Scientist: The target is RNA polymerase sigma-E factor from Streptomycetaceae, possibly just one domain of it.

Target sequence: MREAVREREFREFAEARQGQLRRSAYLLCGDWHQAQDLTQTTLMKLYASWGRVRRDGNVEAYARTILTRAFIDQYRKRSWREEPVDEVPEPASAEPVTPELRLVMQAALMELPPRYRAVLVLRFWEDWSVEQTAEALRVTPGTVKSQSARGLVRLRGLVEGLAGETSGR

Starting binder sequence: MSEEERENREMIEQAMEVMLEIYDIELSGDEGDAEELERLIIKLKYLIIQLPDEFLDFMNSLRGLSVEEQKRRVEEYRRRFRR

Backbone model:
């Protein structure tokens, strides 16, 4: 592939999709600066493989796979000790968080181990199957299922008074 | 319209669509939709993290209302939003 054509095609994809990638990265990182850095890293890696990825098909799925793998690798190198899977800390019960739905959800998500966070983002934000998620994260489908279930325990009941979250209504 | 504004409008449309789907499942009473309901609720929670403050204020105004009233208000909001 000629370099000028490759660069133009990639630039068009990046302009069209980097916002979506950055929003997915934000759900993973919890910080817009880190999310932008992760997105930039993802785009660099995608460009390096652009010819192959373009011909092989679903470029968006490849981009999300690169994004989540880069995220996991970054935090795996920082955290050399894994947390027990069965013990997810419960937040302090605090009523004063009612005005900031975003902060409640963001805080809960950021308390999860990075692997659990990646599983939930792929499964429920990106709407990927258990098998697609398992392949992307290089774990078993059983691990995806268990990490999803434990991550969801943390997220349940956080937004009371809305559809699906009301107490008996 | 800036790129951020376009993205925010898309997120609001997604949120309203997801909310209306949740309401329809809850009003139908069909237990066979439990997995779909959980999926939609989690999706909505992720949208909440990214939605603009004005829409979150609207969502807060719905808390505690019946599902029927929430649906009616979201439908009204969507009509005004699309103008």
């Amino acid at each position: 592939m000629r370099e000028a054509v490759r660069e133009r095609e990639f630039r068009e994809f990046a302009e069209a999709r980097q916002g979506q990638l950055r929003r997915s990265a934000y759900l993973l990182c919890g910080d817009w600066h880190q999310a932008q850095d992760l997105t930039q890293t993802t785009l660099m890696k995608l460009y390096a493989s652009w010819g192959r990825v373009r011909r092989d098909g679903n470029v968006e799925a490849y981009a999300r796979t690169i994004l989540t793998r880069a995220f996991i690798d970054q935090y795996r190198k920082r955290s050399w000790r894994e947390e027990p899977v069965d013990e997810v800390p419960e937040p302090a019960s605090a009523e004063p968080v009612t005005p900031e739905l975003r902060l409640v959800m963001q805080a809960a998500l950021m308390e999860l181990p990075p692997r659990y966070r990646a599983v939930l983002v792929l499964r429920f934000w990106e709407d990927w199957s258990v098998e697609q998620t398992a392949e992307a994260l290089r774990v078993t489908p059983g691990t995806v299922k268990s990490q999803s279930a434990r991550g969801l325990v943390r997220l349940r009941g956080l937004v009371e008074g809305l559809a699906g979250e009301t107490s008996g209504r | 319209m800036s790129e951020e504004e376009r993205e925010n409008r898309e997120m609001i449309e997604q949120a309203m669509e997801v909310m209306l789907e949740i309401y329809d499942i809850e009003l139908s009473g069909d237990e066979g939709d439990a997995e779909e309901l959980e999926r939609l609720i989690i999706k909505l929670k992720y949208l909440i993290i990214q939605l603009p403050d004005e829409f979150l204020d609207f969502m807060n105004s719905l808390r505690g209302l019946s599902v029927e009233e929430q649906k009616r208000r979201v439908e009204e909001y969507r009509r005004r939003f699309r103008r």

Colleague: Every structure and every effect on binding discussed here is predicted by computation, and none is measured.

Scientist: The first step is I41T, in the binder's second helix. What happens?

Colleague: It is predicted to impair binding. The binder's I41 rests against the target's G164, while the threonine variant cannot be placed reliably on the target, so its contacts are unknown. Threonine is smaller and more polar, and may be a poorer cover for the backbone that a glycine leaves exposed. The starting design remains the incumbent.

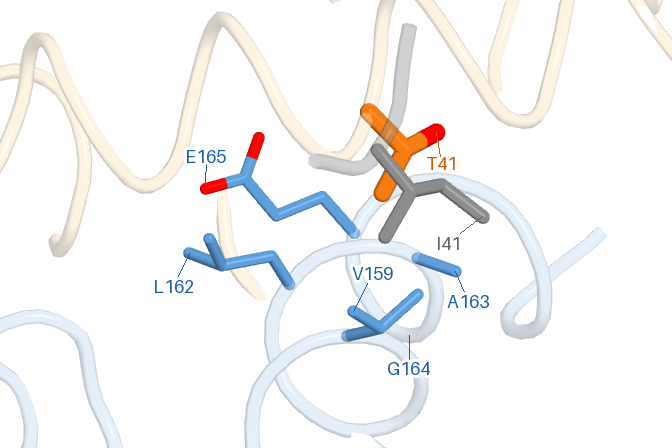
Close-up of I41T near the target's V159, L162, A163, G164 and E165, with the old side chain gray, the new one orange and target residues blue. The close-ups each come from a single predicted structure, whose polar contacts are dashed; some don't hold up in repeat predictions, and the text doesn't count them.

Scientist: What about I49M, farther along that helix?

Colleague: The prediction is strongly deleterious, so isoleucine stays. I49 nestles against the target's Y26, L27 and M105, and its backbone forms a hydrogen bond with the target's R102. The methionine variant has no dependable bound structure. Both residues are hydrophobic, so I infer that shape matters here, with a compact, branched side chain fitting better than a long, flexible one.

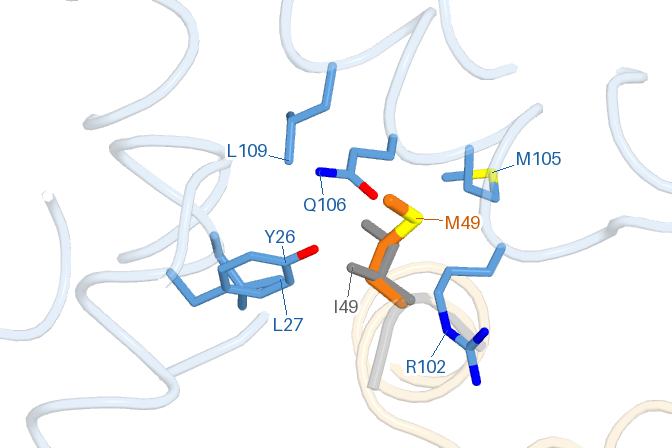
I49M, overlaid on the earlier design's pose, with the target's Y26, L27, R102, M105, Q106 and L109.

Scientist: And L51E, in the loop after that helix?

Colleague: It is predicted to impair binding severely and is dropped. The binder's L51 meets the target only through a backbone hydrogen bond to R102, and the variant's placement is uncertain. Glutamate has the same backbone, so that contact does not explain the loss. Perhaps leucine helps hold the binder's own fold together.

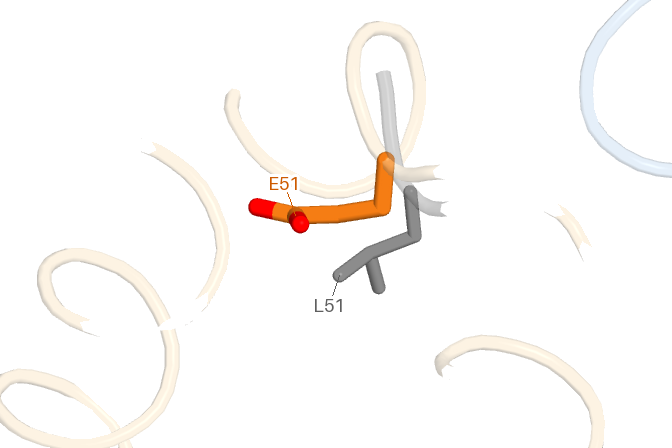
Close-up of L51E, with no target residue near enough to be drawn.

Scientist: How does K43R fare, back in the second helix?

Colleague: That substitution is predicted to be deleterious, and lysine is retained. The binder's K43 lies against the target's W125 and hydrogen-bonds to its backbone. With arginine, no trustworthy complex emerges. The positive charge is conserved, so the broader, flatter tip of arginine may be what suits the site less well.

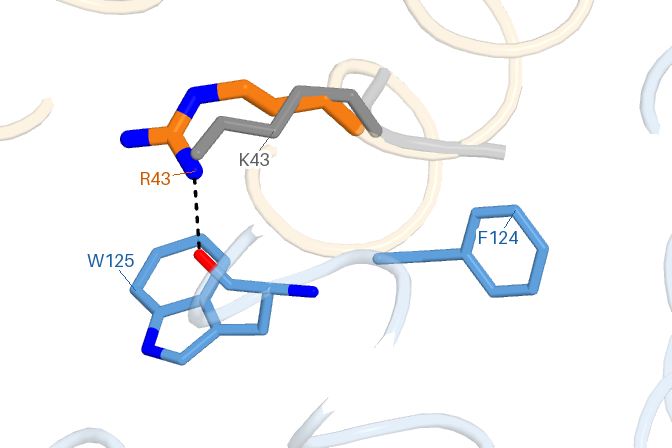
K43R beside the target's F124 and W125.

Scientist: What does R63N do, in the loop before the binder's fourth helix?

Colleague: It is predicted to be highly deleterious, leaving the incumbent unchanged. R63 hydrogen-bonds to the backbone of the target's T98 and E160 and leans on its L101, G161 and L162. The variant's binding arrangement is unresolved. Asparagine can donate hydrogen bonds too, but it is probably too short to span these separate stretches of the target.

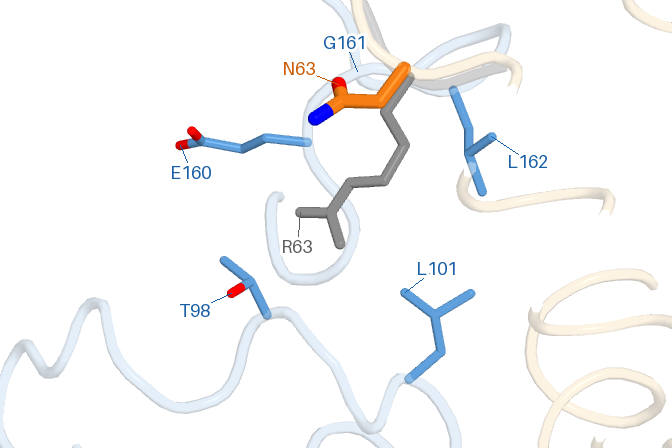
R63N, superimposed on the earlier design's pose, with the target's T98, L101, E160, G161 and L162.

Scientist: Next is Y46F, in the second helix.

Colleague: This is predicted to improve binding greatly, and it becomes the incumbent. Both rings occupy a hydrophobic pocket formed by the target's L27, L109, L120, V121, F124 and W125. Elsewhere, the binder's E26 and L56 lose touch with the target's A163 and L101, respectively, so added contacts do not account for the gain. The likely reason is the hydroxyl: burying a polar group without a hydrogen-bond partner is costly, and phenylalanine keeps the ring without that cost.

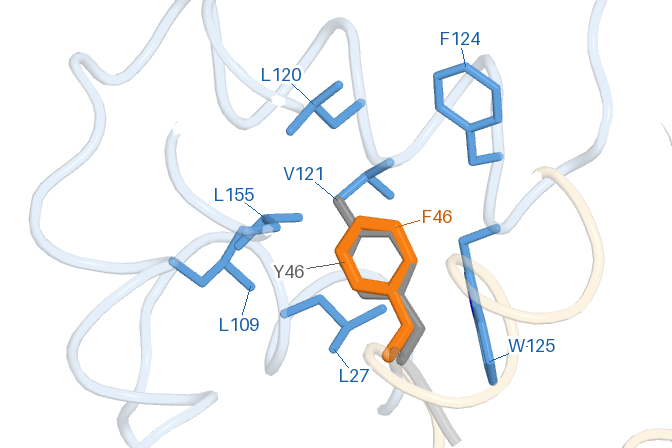
Y46F among the target's L27, L109, L120, V121, F124, W125 and L155.

Scientist: With F46 in place, what comes of K43M?

Colleague: Binding is predicted to be impaired, so it is not adopted. In this incumbent, the binder's K43 makes a salt bridge with the target's D127 as well as touching W125 and bonding to its backbone. Methionine preserves the packing against W125 but loses both polar interactions. That suggests lysine's amino group contributes something a hydrophobic chain alone cannot.

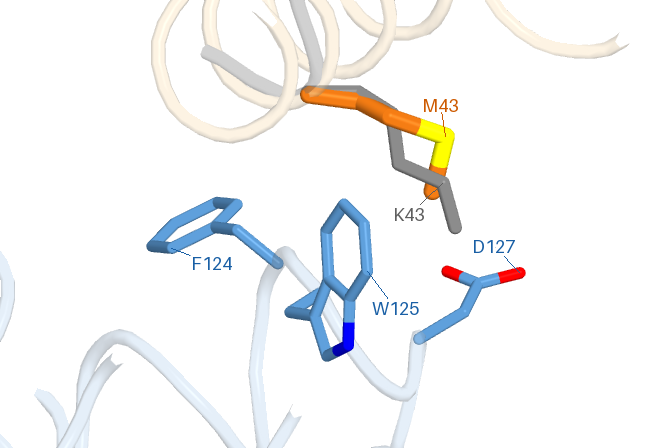
K43M with the target's F124, W125 and D127.

Scientist: And Q50F, at the end of the second helix?

Colleague: It is predicted to be beneficial and is carried forward alongside Y46F. The binder's Q50 touches the target's R23, L27 and W125. Phenylalanine keeps those neighbors and also reaches the target's Y26 and W32, so a ring plausibly fills this largely aromatic patch better than a polar amide does. Other contacts rearrange too: the salt bridge to the target's R23 passes from the binder's E7 to its E10, and the binder's K45 gains a hydrogen bond to the backbone of the target's L158.

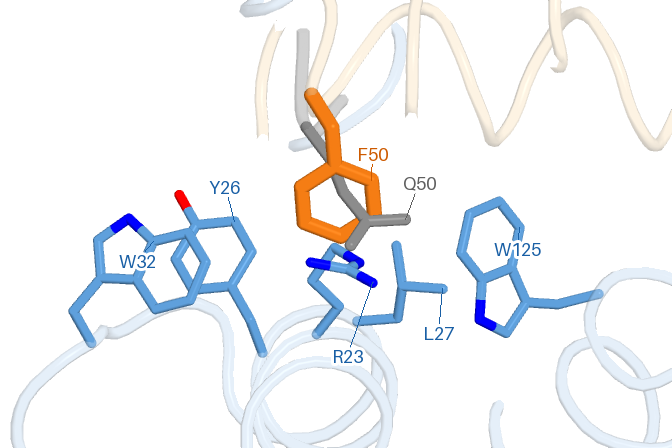
Q50F among the target's R23, Y26, L27, W32 and W125.

Scientist: What about L37E, early in the same helix?

Colleague: The predicted effect is neutral, and the incumbent stands. The binder's L37 sits against the target's R169, at the very end of the chain. Glutamate only grazes the target's G164 and forms no salt bridge with R169, despite the opposite charges. The leucine's contact with this probably mobile tail seems to count for little.

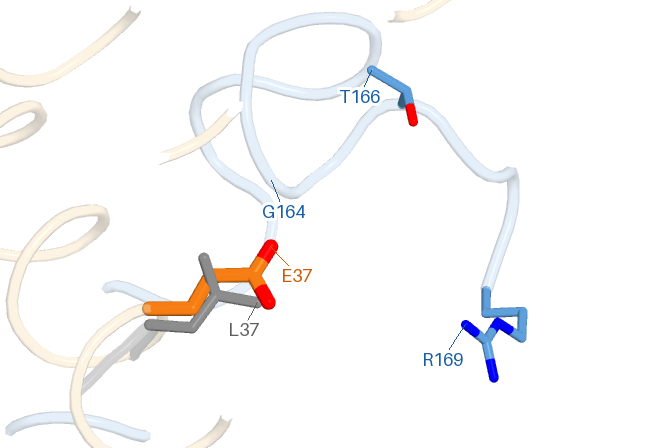
L37E near the target's G164, T166 and R169.

Scientist: Does L44I make a difference?

Colleague: It is predicted to be neutral, so leucine stays. The binder's L44 touches the target's L162, whereas isoleucine, branched closer to the backbone, makes no consistent contact. Meanwhile the binder's K45 gains a salt bridge with the target's E165, and the binder's E38 loses one with the target's R156. These shifts may offset one another, or the contact with L162 may simply be dispensable.

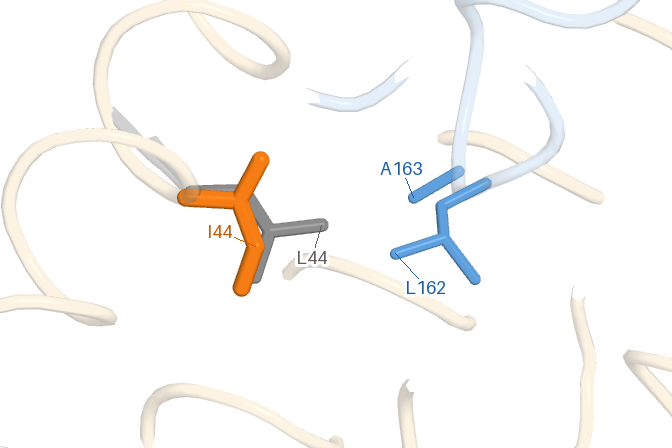
L44I beside the target's L162 and A163.

Scientist: How about V67A, in the binder's fourth helix?

Colleague: Predicted binding is essentially unchanged, and valine is kept. V67 lies against the target's G164 and E165, while the smaller alanine just brushes G164. Trimming the side chain has no evident cost, which suggests that this contact with the target's tail bears little load.

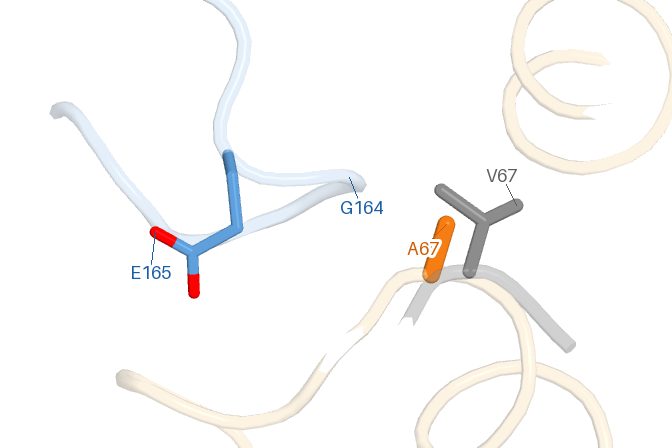
V67A next to the target's G164 and E165.

Scientist: What is the outcome for K43Q?

Colleague: Glutamine is predicted to impair binding and is set aside. It only skims the target's F124 and W125, giving up lysine's packing on W125 and its hydrogen bond to that residue's backbone. Arginine keeps the charge, methionine the packing and glutamine some polarity, yet all fall short. I infer that the site favors lysine's particular combination of a slender chain and a compact charged tip.

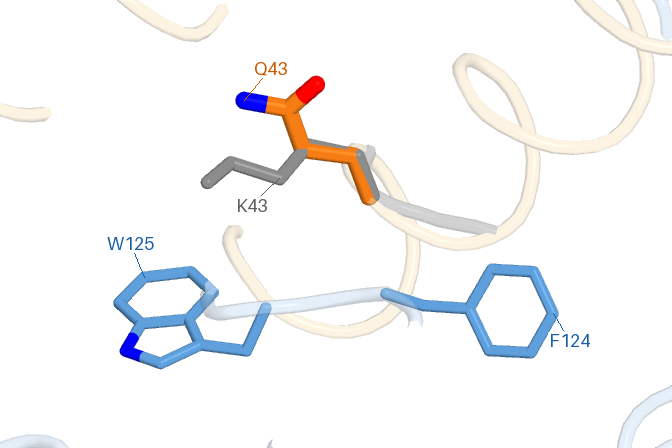
K43Q alongside the target's F124 and W125.

Scientist: And M11F, in the binder's first helix?

Colleague: That one is predicted to be neutral and is not carried forward. Methionine contacts the target's R23, and phenylalanine reaches both R23 and W125. Nearby salt bridges reshuffle, with the binder's E7 switching from the target's R22 to R23 and the binder's E10 letting go of R23. The ring appears to be accommodated, but its extra contact brings no net advantage.

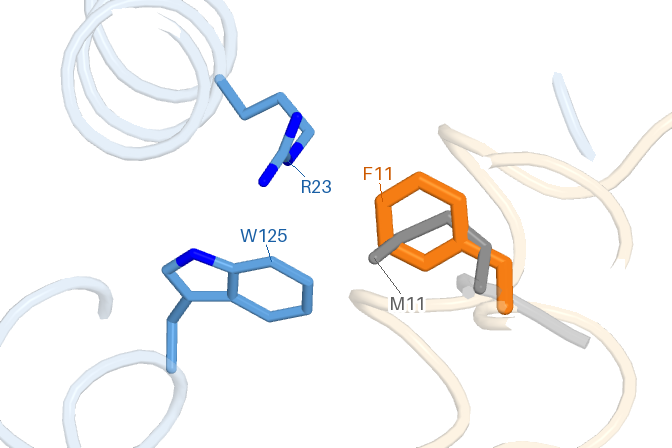
M11F with the target's R23 and W125.

Scientist: What happens with I49R?

Colleague: It is predicted to be strongly deleterious, so I49 remains. Arginine hydrogen-bonds to the target's Y26 and Q106 and still touches Y26 and L27. However, it loses isoleucine's contact with the target's M105 and the backbone hydrogen bond to R102, and it brings a positive charge close to that target arginine. Repulsion may contribute, but uncharged methionine also fares badly, so the shared problem is more likely a long chain where a compact, branched one fits.

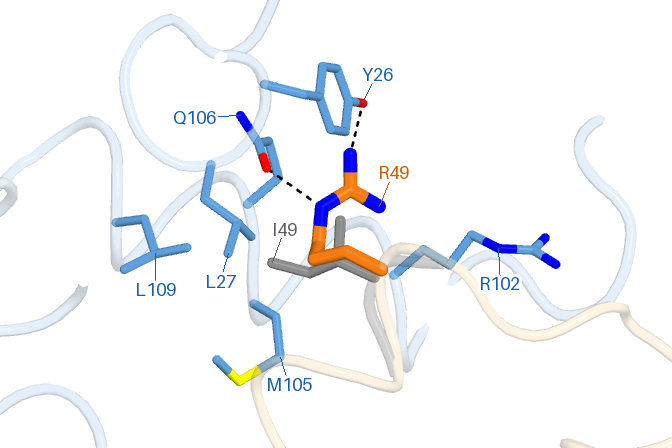
I49R among the target's Y26, L27, R102, M105, Q106 and L109.

Scientist: Then Q70N, in the fourth helix?

Colleague: The prediction is neutral, and the incumbent keeps glutamine. The binder's Q70 hydrogen-bonds to the backbone of the target's G164, and the shorter asparagine bonds to the backbone of A163 instead. The target's tail seems to offer a partner for either amide.

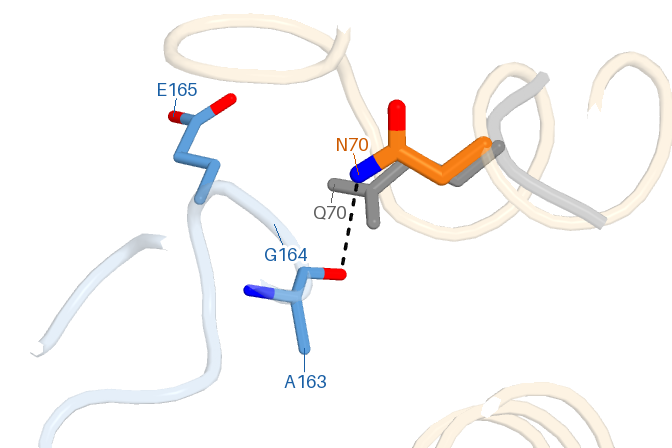
Q70N near the target's A163, G164 and E165.

Scientist: How does D53E turn out, in the third helix?

Colleague: It is also predicted to be neutral, so aspartate stays. Either acid on the binder forms a salt bridge with the target's R102. The longer glutamate also approaches the target's negatively charged E100, with no apparent net penalty. With the salt bridge preserved, the exact length seems unimportant.

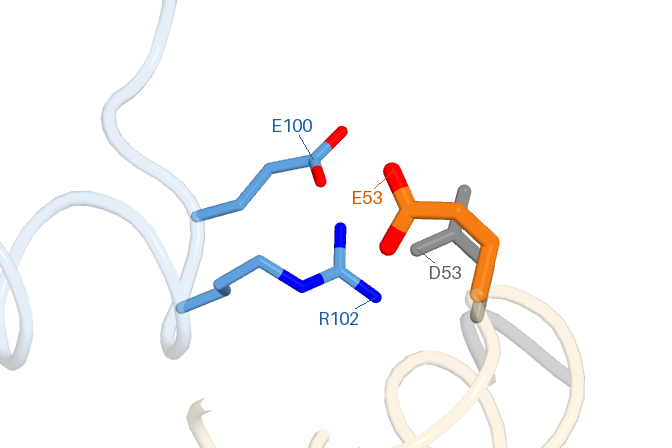
D53E with the target's E100 and R102.

Scientist: What about F46A?

Colleague: It is predicted to impair binding sharply, and phenylalanine is retained. Of the target pocket lined by L27, L109, L120, V121, F124 and W125, alanine reaches only W125. The binder also shifts on the target, and its I22 and Y23 part from the target's A163. Taken with the tyrosine comparison, this suggests that the pocket needs filling with a large, nonpolar group that anchors the whole binder.

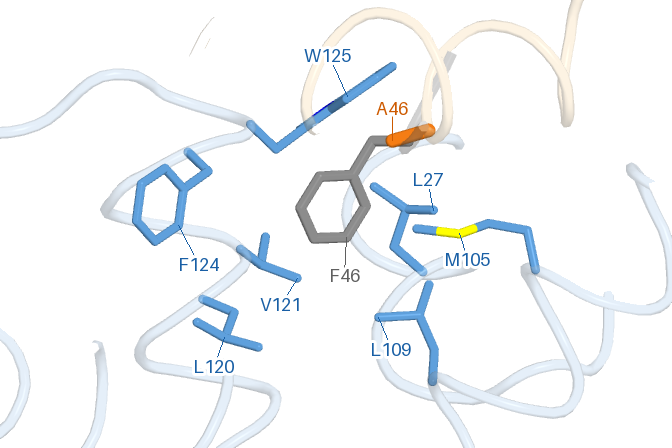
F46A with the target's L27, M105, L109, L120, V121, F124 and W125.

Scientist: And I48S, in the same helix?

Colleague: Its predicted effect is neutral, and it is not adopted. The binder's I48 rests on the target's L101 and L162, whereas serine makes only glancing contact with L101, R102 and M105. The binder's I49 also loses contact with the target's L27. The contacts do not explain why so much lost packing is tolerated.

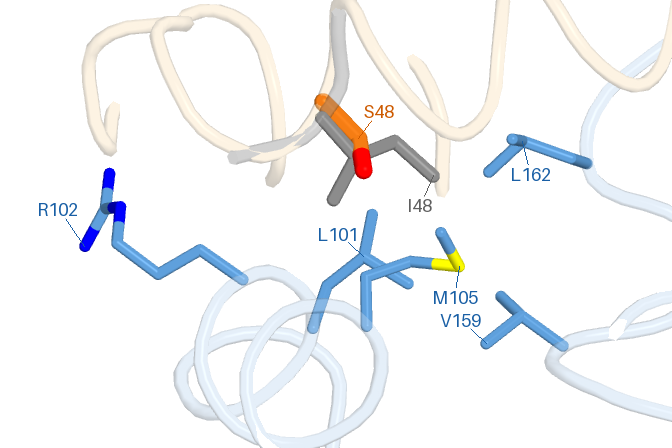
I48S near the target's L101, R102, M105, V159 and L162.

Scientist: Which design comes out best overall?

Colleague: The one carrying Y46F/Q50F. It is predicted to bind far better than the starting design, and its interface is modelled with confidence.

Final binder sequence: MSEEERENREMIEQAMEVMLEIYDIELSGDEGDAEELERLIIKLKFLIIFLPDEFLDFMNSLRGLSVEEQKRRVEEYRRRFRR

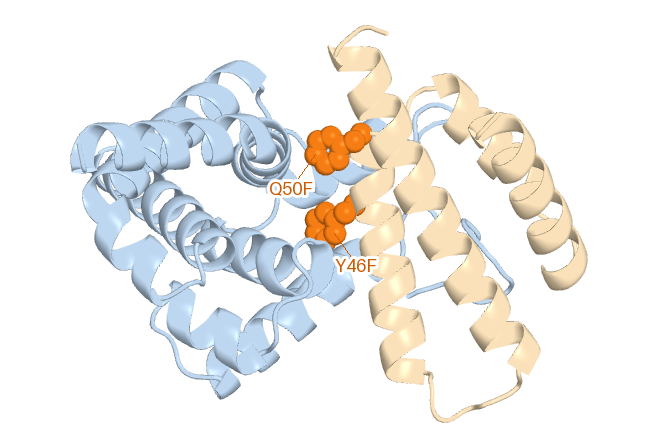
The whole final complex, with the target pale blue, the binder pale orange and the side chains that differ from the start as orange spheres.

Scientist: So what does this target want from a binder?

Colleague: The predictions favor an interface carried by the binder's second helix. Position 46 is best served by phenylalanine in the target's hydrophobic pocket around L109, V121 and F124, and position 50 by another aromatic ring against the target's Y26, W32 and W125. Between them, position 49 favors compact, branched isoleucine against the target's Y26, L27 and M105, while position 43 favors lysine beside the target's W125. The binder's I41, L51 and R63 also look worth keeping, though each rests on a single variant whose bound structure is uncertain.

Binder positions 11, 37, 44, 48, 53, 67 and 70 each tolerate the substitution tried, without a predicted gain. What the predictions discourage is a hydroxyl or an empty space in the pocket at 46, a long side chain at 49, a replacement for lysine at 43, a small polar residue at 41 or 63, and an acid at 51.